# Minibinder mutations against an ankyrin repeat protein

The target is an ankyrin repeat domain-containing protein from Bacillaceae.

Target sequence: MDYLKLLRAENVSGLDEYLETHDVNEEINEQSLLYWAVYENNFAFTQRLIHHGVNINKKDKLGRTALHIACYFGFYDIAELLLQHHAIADDTCFERASKGWDGHYQSEVIDLLREYVQ

Starting binder: MESERERAAREAKERFREYMAYLRRQRRELRASGKVPIEVIREIFSAAERQAARALAQLLGGPGASPYADLFGLDPELLQ

In silico complex, binder last:
Amino acid sequence: MDYLKLLRAENVSGLDEYLETHDVNEEINEQSLLYWAVYENNFAFTQRLIHHGVNINKKDKLGRTALHIACYFGFYDIAELLLQHHAIADDTCFERASKGWDGHYQSEVIDLLREYVQ
Amino acid sequence: MESERERAAREAKERFREYMAYLRRQRRELRASGKVPIEVIREIFSAAERQAARALAQLLGGPGASPYADLFGLDPELLQ
């Protein structure tokens, strides 16, 4: 069973089955399952991985967390979900949101991050 | 001077960003209204954003392994 195929098909029940035989914290193509769910802007998969106990603050080889990715792309609902589940809002989150994808300032995510820095 | 293809790509990205900003404003207003459960709002707008990204990726260069990888011109394996 191929996680990336499940993700693109948005097959949440297939994800539950996949996780019966796979570590929720495993990596595919050197990136976590959580990274891929966030990268695809897939709220349902992100929420499900959190419910299965994924390490929400896991860093990849470049020191990036899932929240950094959500900030870079301006994925507000995913960023909010991650923050509600104790993702760390650090200076890199603000940097990624300020100079995000294609150079764009992600103002809504910046405002959200400010609520969680305190 | 940018080529016709480069201009079309830039304009398509600009329209995509405008549409995404529109969707995000509509989501915020709908959440503030209290008329729709938050989980329904998240489902609708997340799906709309993914669909728009897939449509833009198809316009810019054809099918890809990920809507956002094709859209951003980045291979997911190169984003490490």
């Amino acid at each position: 069973m191929d996680y990336l195929k499940l993700l693109r098909a948005e097959n949440v029940s297939g994800l539950d089955e996949y996780l019966e035989t796979h570590d929720v914290n495993e990596e595919i193509n050197e990136q976590s399952l959580l990274y891929w769910a966030v990268y695809e802007n897939n709220f349902a998969f992100t929420q499900r991985l959190i419910h299965h106990g994924v390490n929400i603050n896991k860093k990849d080889k470049l020191g990036r967390t899932a929240l950094h990715i959500a900030c870079y792309f301006g994925f507000y609902d995913i960023a909010e979900l991650l923050l509600q589940h104790h993702a760390i809002a650090d200076d890199t989150c603000f940097e990624r949101a300020s100079k995000g994808w294609d150079g764009h300032y992600q103002s809504e995510v910046i405002d959200l991050l400010r609520e969680y820095v305190q | 001077m940018e080529s016709e293809r480069e201009r079309a790509a830039r304009e398509a990205k600009e329209r995509f960003r405008e549409y995404m900003a529109y969707l995000r404003r509509q989501r915020r207003e709908l959440r503030a209204s209290g008329k729709v459960p938050i989980e329904v709002i998240r489902e609708i707008f997340s799906a709309a954003e993914r669909q728009a990204a897939r449509a833009l990726a198809q316009l810019l260069g054809g099918p890809g392994a990920s809507p956002y990888a094709d859209l951003f011109g980045l291979d997911p394996e190169l984003l490490q």

All structures and changes in binding described here are computed predictions, untested by measurement.

## Trial 1: Arg17His

What happens when histidine replaces arginine in the binder's first helix?

Prediction: Arg17His comes out far ahead of the start and becomes the running best. Both side chains pack against target Trp101 and His104 and hydrogen-bond to the latter. At target Asp102, histidine trades arginine's salt bridge for packing and a hydrogen bond, suggesting that a compact polar ring fits this loop better.

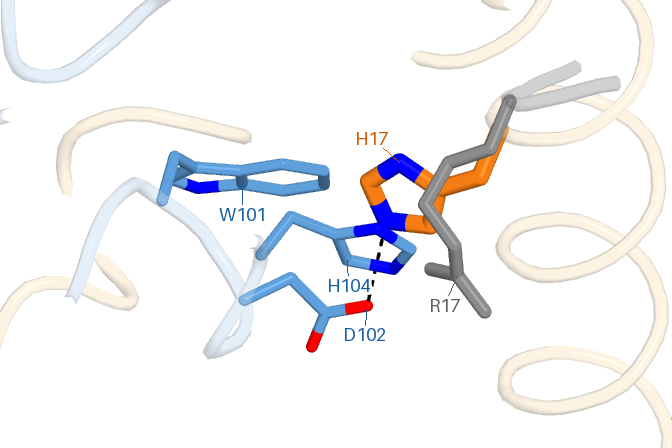
Arg17His beside target Trp101, Asp102 and His104, with the old side chain gray, the new orange and target residues blue. The close-ups each come from a single predicted structure, whose polar contacts are dashed; the discussion ignores those that don't recur across predictions.

## Trial 2: His17Asn, Arg27Trp, Leu78Gln

How do two first-helix mutations fare alongside one in the binder's tail?

Prediction: The trio falls far behind the running best, with no reliable modelled complex. Removing the binder's His17 ring or Arg27's salt bridge to target Glu108 could be responsible; Leu78 only grazes target Arg64.

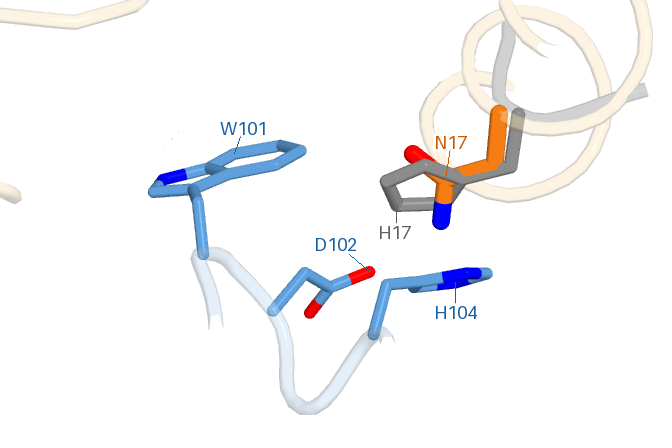
His17Asn overlaid on the earlier pose, with target Trp101, Asp102 and His104.

## Trial 3: Arg42Ser, Tyr68Asn

What follows from smaller side chains in the binder's second helix and the next loop?

Prediction: This pair comes out ahead and is carried forward. Binder Ser42 still packs against target Phe43 and Asp77, exchanging a salt bridge with Glu80 for a hydrogen bond to Asp77. Binder Asn68 gives up tyrosine's packing against target Glu40, Asn41 and Phe75. The binder also shifts, and neither mutation can be credited alone.

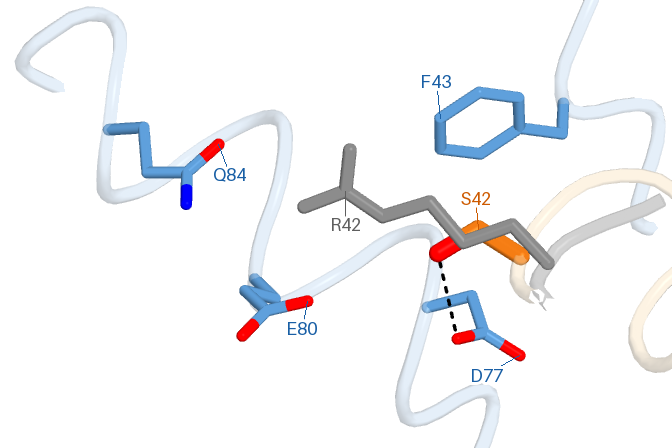
Arg42Ser with target Phe43, Asp77, Glu80 and Gln84.

## Trial 4: His17Lys, Ser42Arg, Leu71Arg

What does a positive charge added to each binder helix do?

Prediction: The variant lands far behind, without a dependable pose. Binder Leu71 has no steady contact to lose, but His17 and Ser42 hydrogen-bond to target Asp102 and Asp77 respectively. Longer side chains may fit poorly despite their complementary charge.

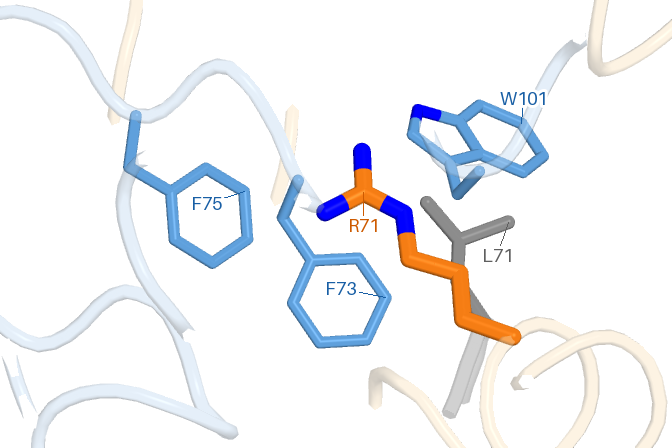
Leu71Arg with target Phe73, Phe75 and Trp101.

## Trial 5: Arg24Tyr, Arg31Lys, Glu43Met

What if two first-helix arginines and a second-helix glutamate change together?

Prediction: Together they come out behind. Binder Tyr24 adds packing against target Tyr76, and Met43 against target Phe43. However, Lys31 bridges only target Glu80, where arginine also reaches Asp77, and binder Arg27 and Arg28 lose their salt bridges to target Glu108. The added packing apparently cannot repay those losses.

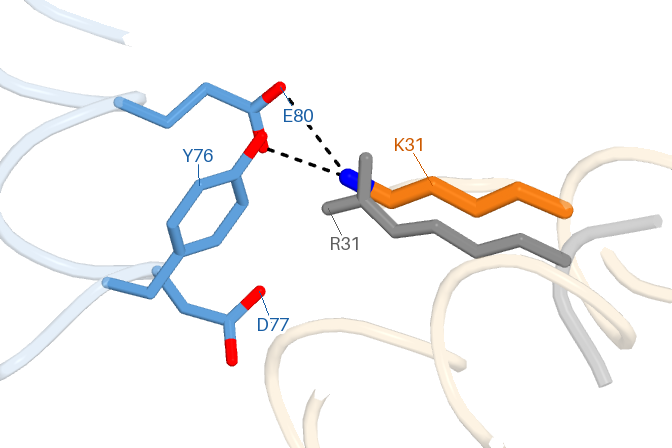
Arg31Lys with target Tyr76, Asp77 and Glu80.

## Trial 6: Glu39Asp, Phe45Ile, Asn68Gln

How do size changes in the second helix and following loop compare?

Prediction: These three come out ahead and join the running best. Binder Asp39 keeps the hydrogen bond to target Gln47 but stops packing against Phe43. Binder position 45 still only brushes target Asp77, while position 68 moves its faint contact from target Arg8 to Tyr39. The contacts do not explain the gain.

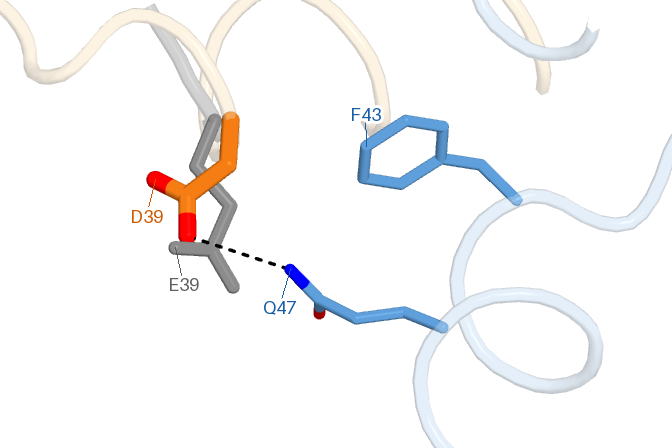
Glu39Asp with target Phe43 and Gln47.

## Trial 7: Arg31Ile

What is the effect of a hydrophobic side chain at this first-helix position?

Prediction: Arg31Ile puts the design far behind. Arginine's salt bridges to target Asp77 and Glu80 vanish, isoleucine finds no lasting partner, and the binder shifts. This acidic patch appears to need a long, positive side chain.

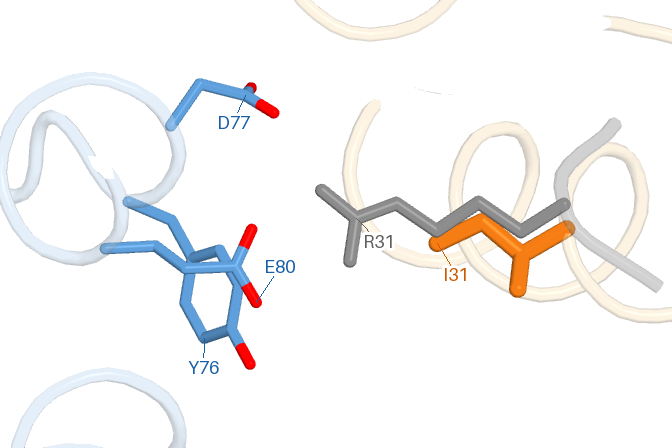
Arg31Ile with target Tyr76, Asp77 and Glu80.

## Trial 8: Phe72Glu, Leu78Trp

What comes of changing third-helix and tail residues that lack steady target contacts?

Prediction: The pair comes out about level and is not kept. Binder Trp78 nestles against target Arg64, Ile69, Tyr72 and Arg96, while Glu72 skims target Tyr35 and Tyr39. Losses elsewhere, including binder Asp39's hydrogen bond to target Gln47, may offset the new packing.

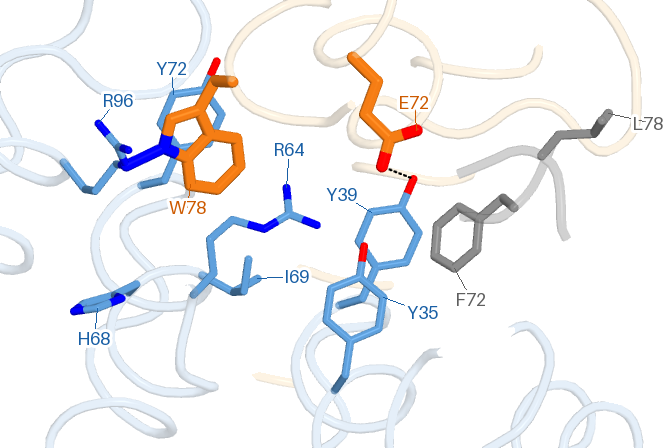
Leu78Trp and Phe72Glu, with the old binder overlaid on the new pose, beside target residues including Tyr39, Arg64, Tyr72 and Arg96.

## Trial 9: Glu49Gln

Does neutralizing this second-helix glutamate matter?

Prediction: Glu49Gln roughly ties with the running best, which stays. Both side chains hydrogen-bond to target Asn41. Glutamine removes a negative charge near target Asp77, so that repulsion seems to cost little.

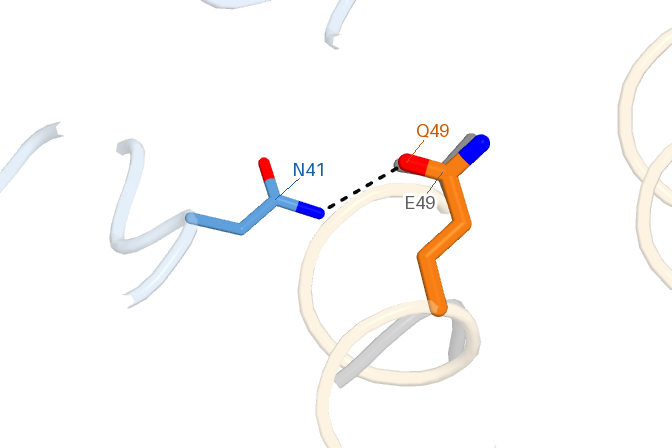
Glu49Gln with target Asn41.

## Trial 10: Phe72Glu, Glu77Arg

How does Phe72Glu fare with a charge reversal in the tail?

Prediction: Neither ahead nor behind, the pair is set aside. Binder Glu72 now packs against and hydrogen-bonds to target Tyr39, while position 77 remains without a steady partner. Binder Arg50 loses packing against target Glu40, possibly cancelling any benefit.

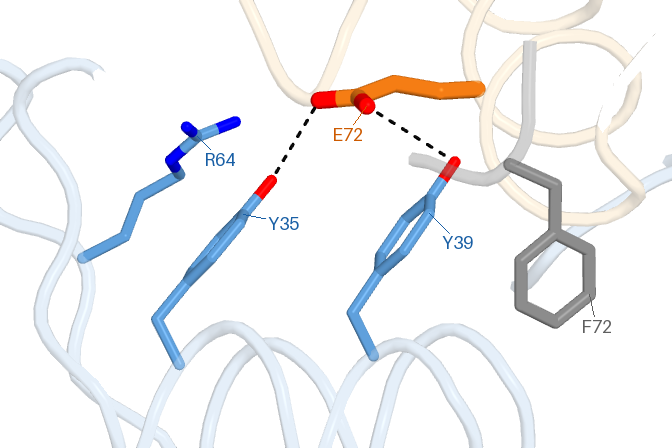
Phe72Glu, with the old binder overlaid on the new pose, beside target Tyr35, Tyr39 and Arg64.

## Trial 11: Glu43Gln

What if another second-helix acid becomes an amide?

Prediction: The result is about even, and Glu43Gln is not retained. Glutamate lightly touches target Phe43 and Ala44; glutamine rests more fully against Phe43, apparently to little effect.

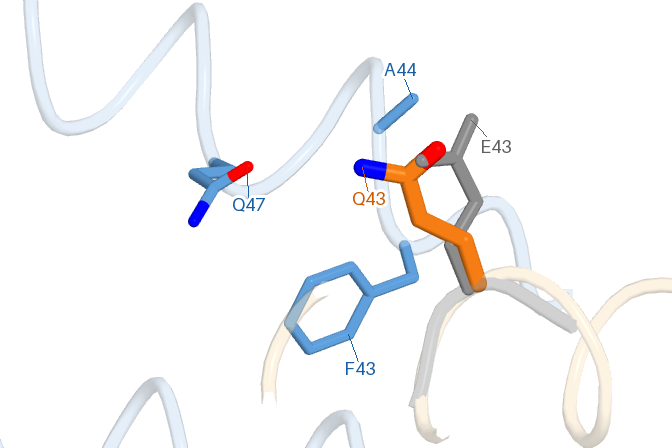
Glu43Gln with target Phe43, Ala44 and Gln47.

## Trial 12: Arg31Gln, Glu49Asp

Where do a first-helix amide and a shorter second-helix acid leave the design?

Prediction: They leave it far behind, with no trustworthy placement on the target. Glutamine cannot reproduce arginine's salt bridges to target Asp77 and Glu80, a plausible cause given Arg31Ile. Shortening binder Glu49 might also break its hydrogen bond to target Asn41.

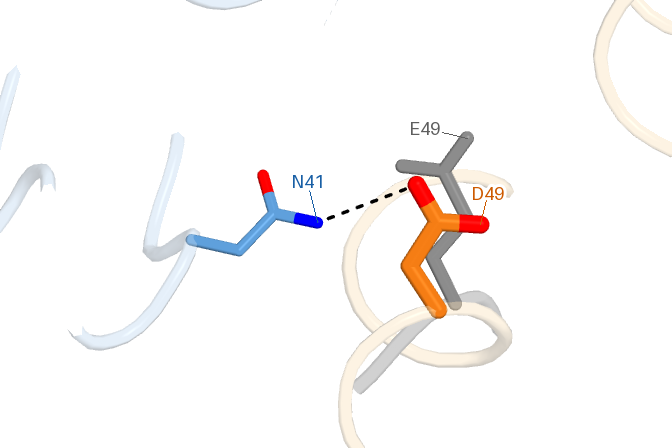
Glu49Asp with target Asn41.

## Trial 13: Phe16Tyr, Glu49Gln, Phe72Glu

What does a first-helix hydroxyl do alongside two earlier mutations?

Prediction: This combination finishes roughly level, leaving the running best unchanged. Binder Tyr16 packs against target Trp101 as phenylalanine does, Gln49 preserves the hydrogen bond to target Asn41, and Glu72 merely grazes target Arg8.

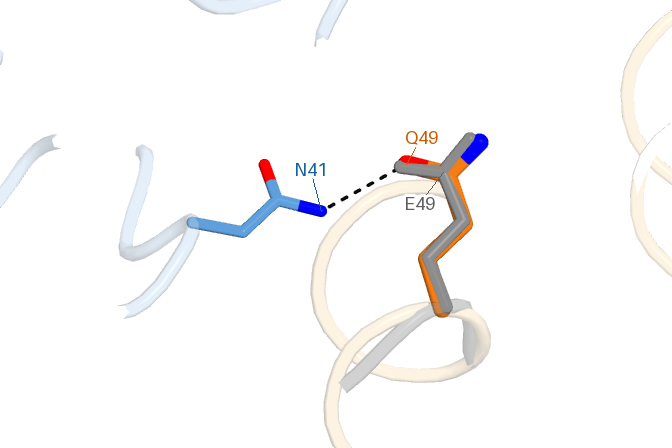
Glu49Gln beside target Asn41.

## Trial 14: Phe16Ile

How does a branched aliphatic side chain compare at binder position 16?

Prediction: Phe16Ile comes out far behind, and its bound position is uncertain. Since phenylalanine and tyrosine both lie against target Trp101, this contact probably needs an aromatic ring's reach and flat face.

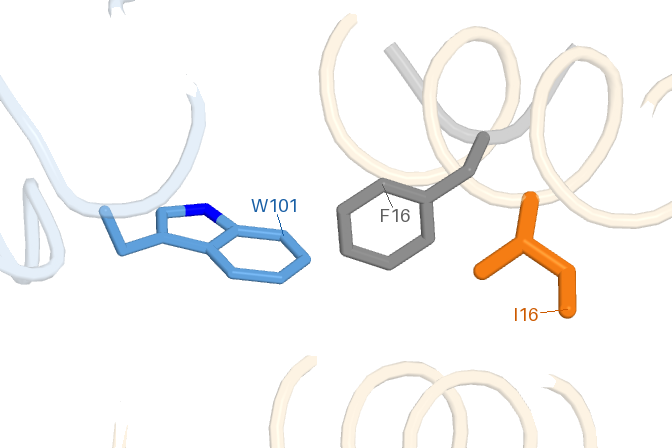
Phe16Ile with target Trp101.

## Trial 15: Ser42Trp, Ser46Phe, Arg54His

What happens when three rings enter the second helix?

Prediction: The design drops far behind, yielding no convincing complex. Both binder serines sit near target Phe43 and Asp77, where large rings may not fit. Replacing binder Arg54 also endangers its salt bridges to target Glu10 and Glu40. These possible causes cannot be separated.

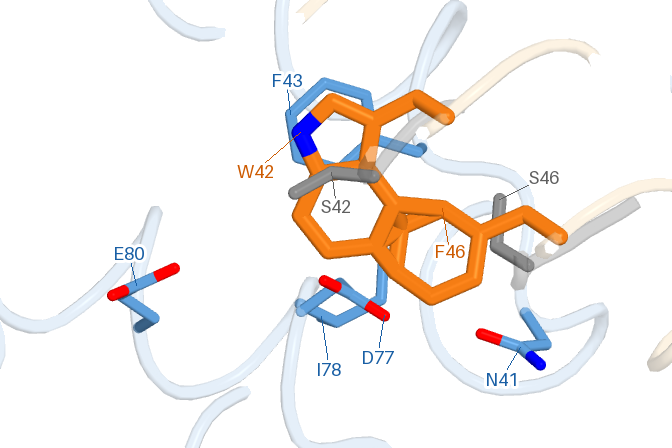
Ser42Trp and Ser46Phe overlaid on the earlier pose, with target Asn41, Phe43, Asp77, Ile78 and Glu80.

## Trial 16: His17Asn, Arg27His

How do two smaller polar residues fare in the first helix?

Prediction: They trail far behind, with no pose reliable enough to read. Asparagine may not match histidine's fit against target Trp101, Asp102 and His104. Histidine at binder position 27, shorter and mostly neutral, is unlikely to keep arginine's salt bridges to target Asp77 and Glu108.

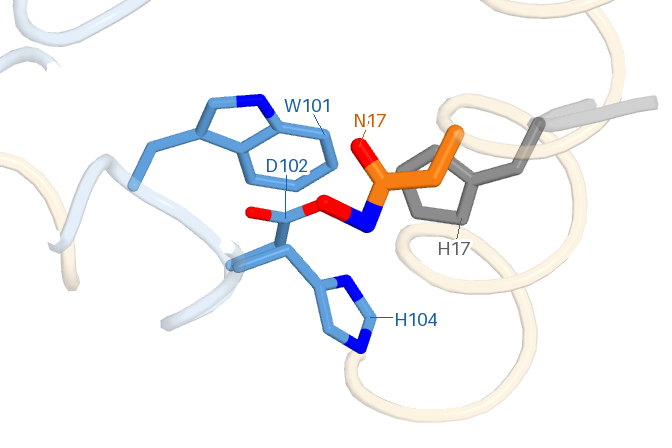
His17Asn with target Trp101, Asp102 and His104.

## What this target wants from a binder

The overall best comes from trial 6 and is far ahead of the start in the prediction, with a confidently modelled interface. It carries Arg17His, Glu39Asp, Arg42Ser, Phe45Ile and Tyr68Gln.

Final binder: MESERERAAREAKERFHEYMAYLRRQRRELRASGKVPIDVISEIISAAERQAARALAQLLGGPGASPQADLFGLDPELLQ

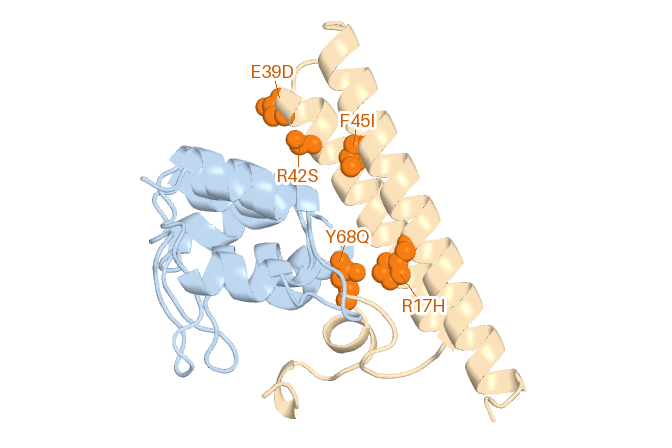
The final complex, with the target pale blue, the binder pale orange and side chains that differ from the start as orange spheres.

The predictions favor an aromatic ring at binder position 16 against target Trp101, histidine at 17 against target Trp101, Asp102 and His104, and arginine at 31 bridging target Asp77 and Glu80. A single mutation supports each preference.

With less direct evidence, they favor binder arginines at 27 and 28 facing target Glu108, arginines at 50 and 54 facing target Glu10 and Glu40, and a small hydrogen-bonding residue at 42 beside target Asp77.

They argue against removing the binder's rings at 16 and 17 or its charge at 31, and more tentatively against bulk at 42 and 46. Extra contacts from binder positions 43, 72 and 78 bring no clear predicted gain in the variants tried.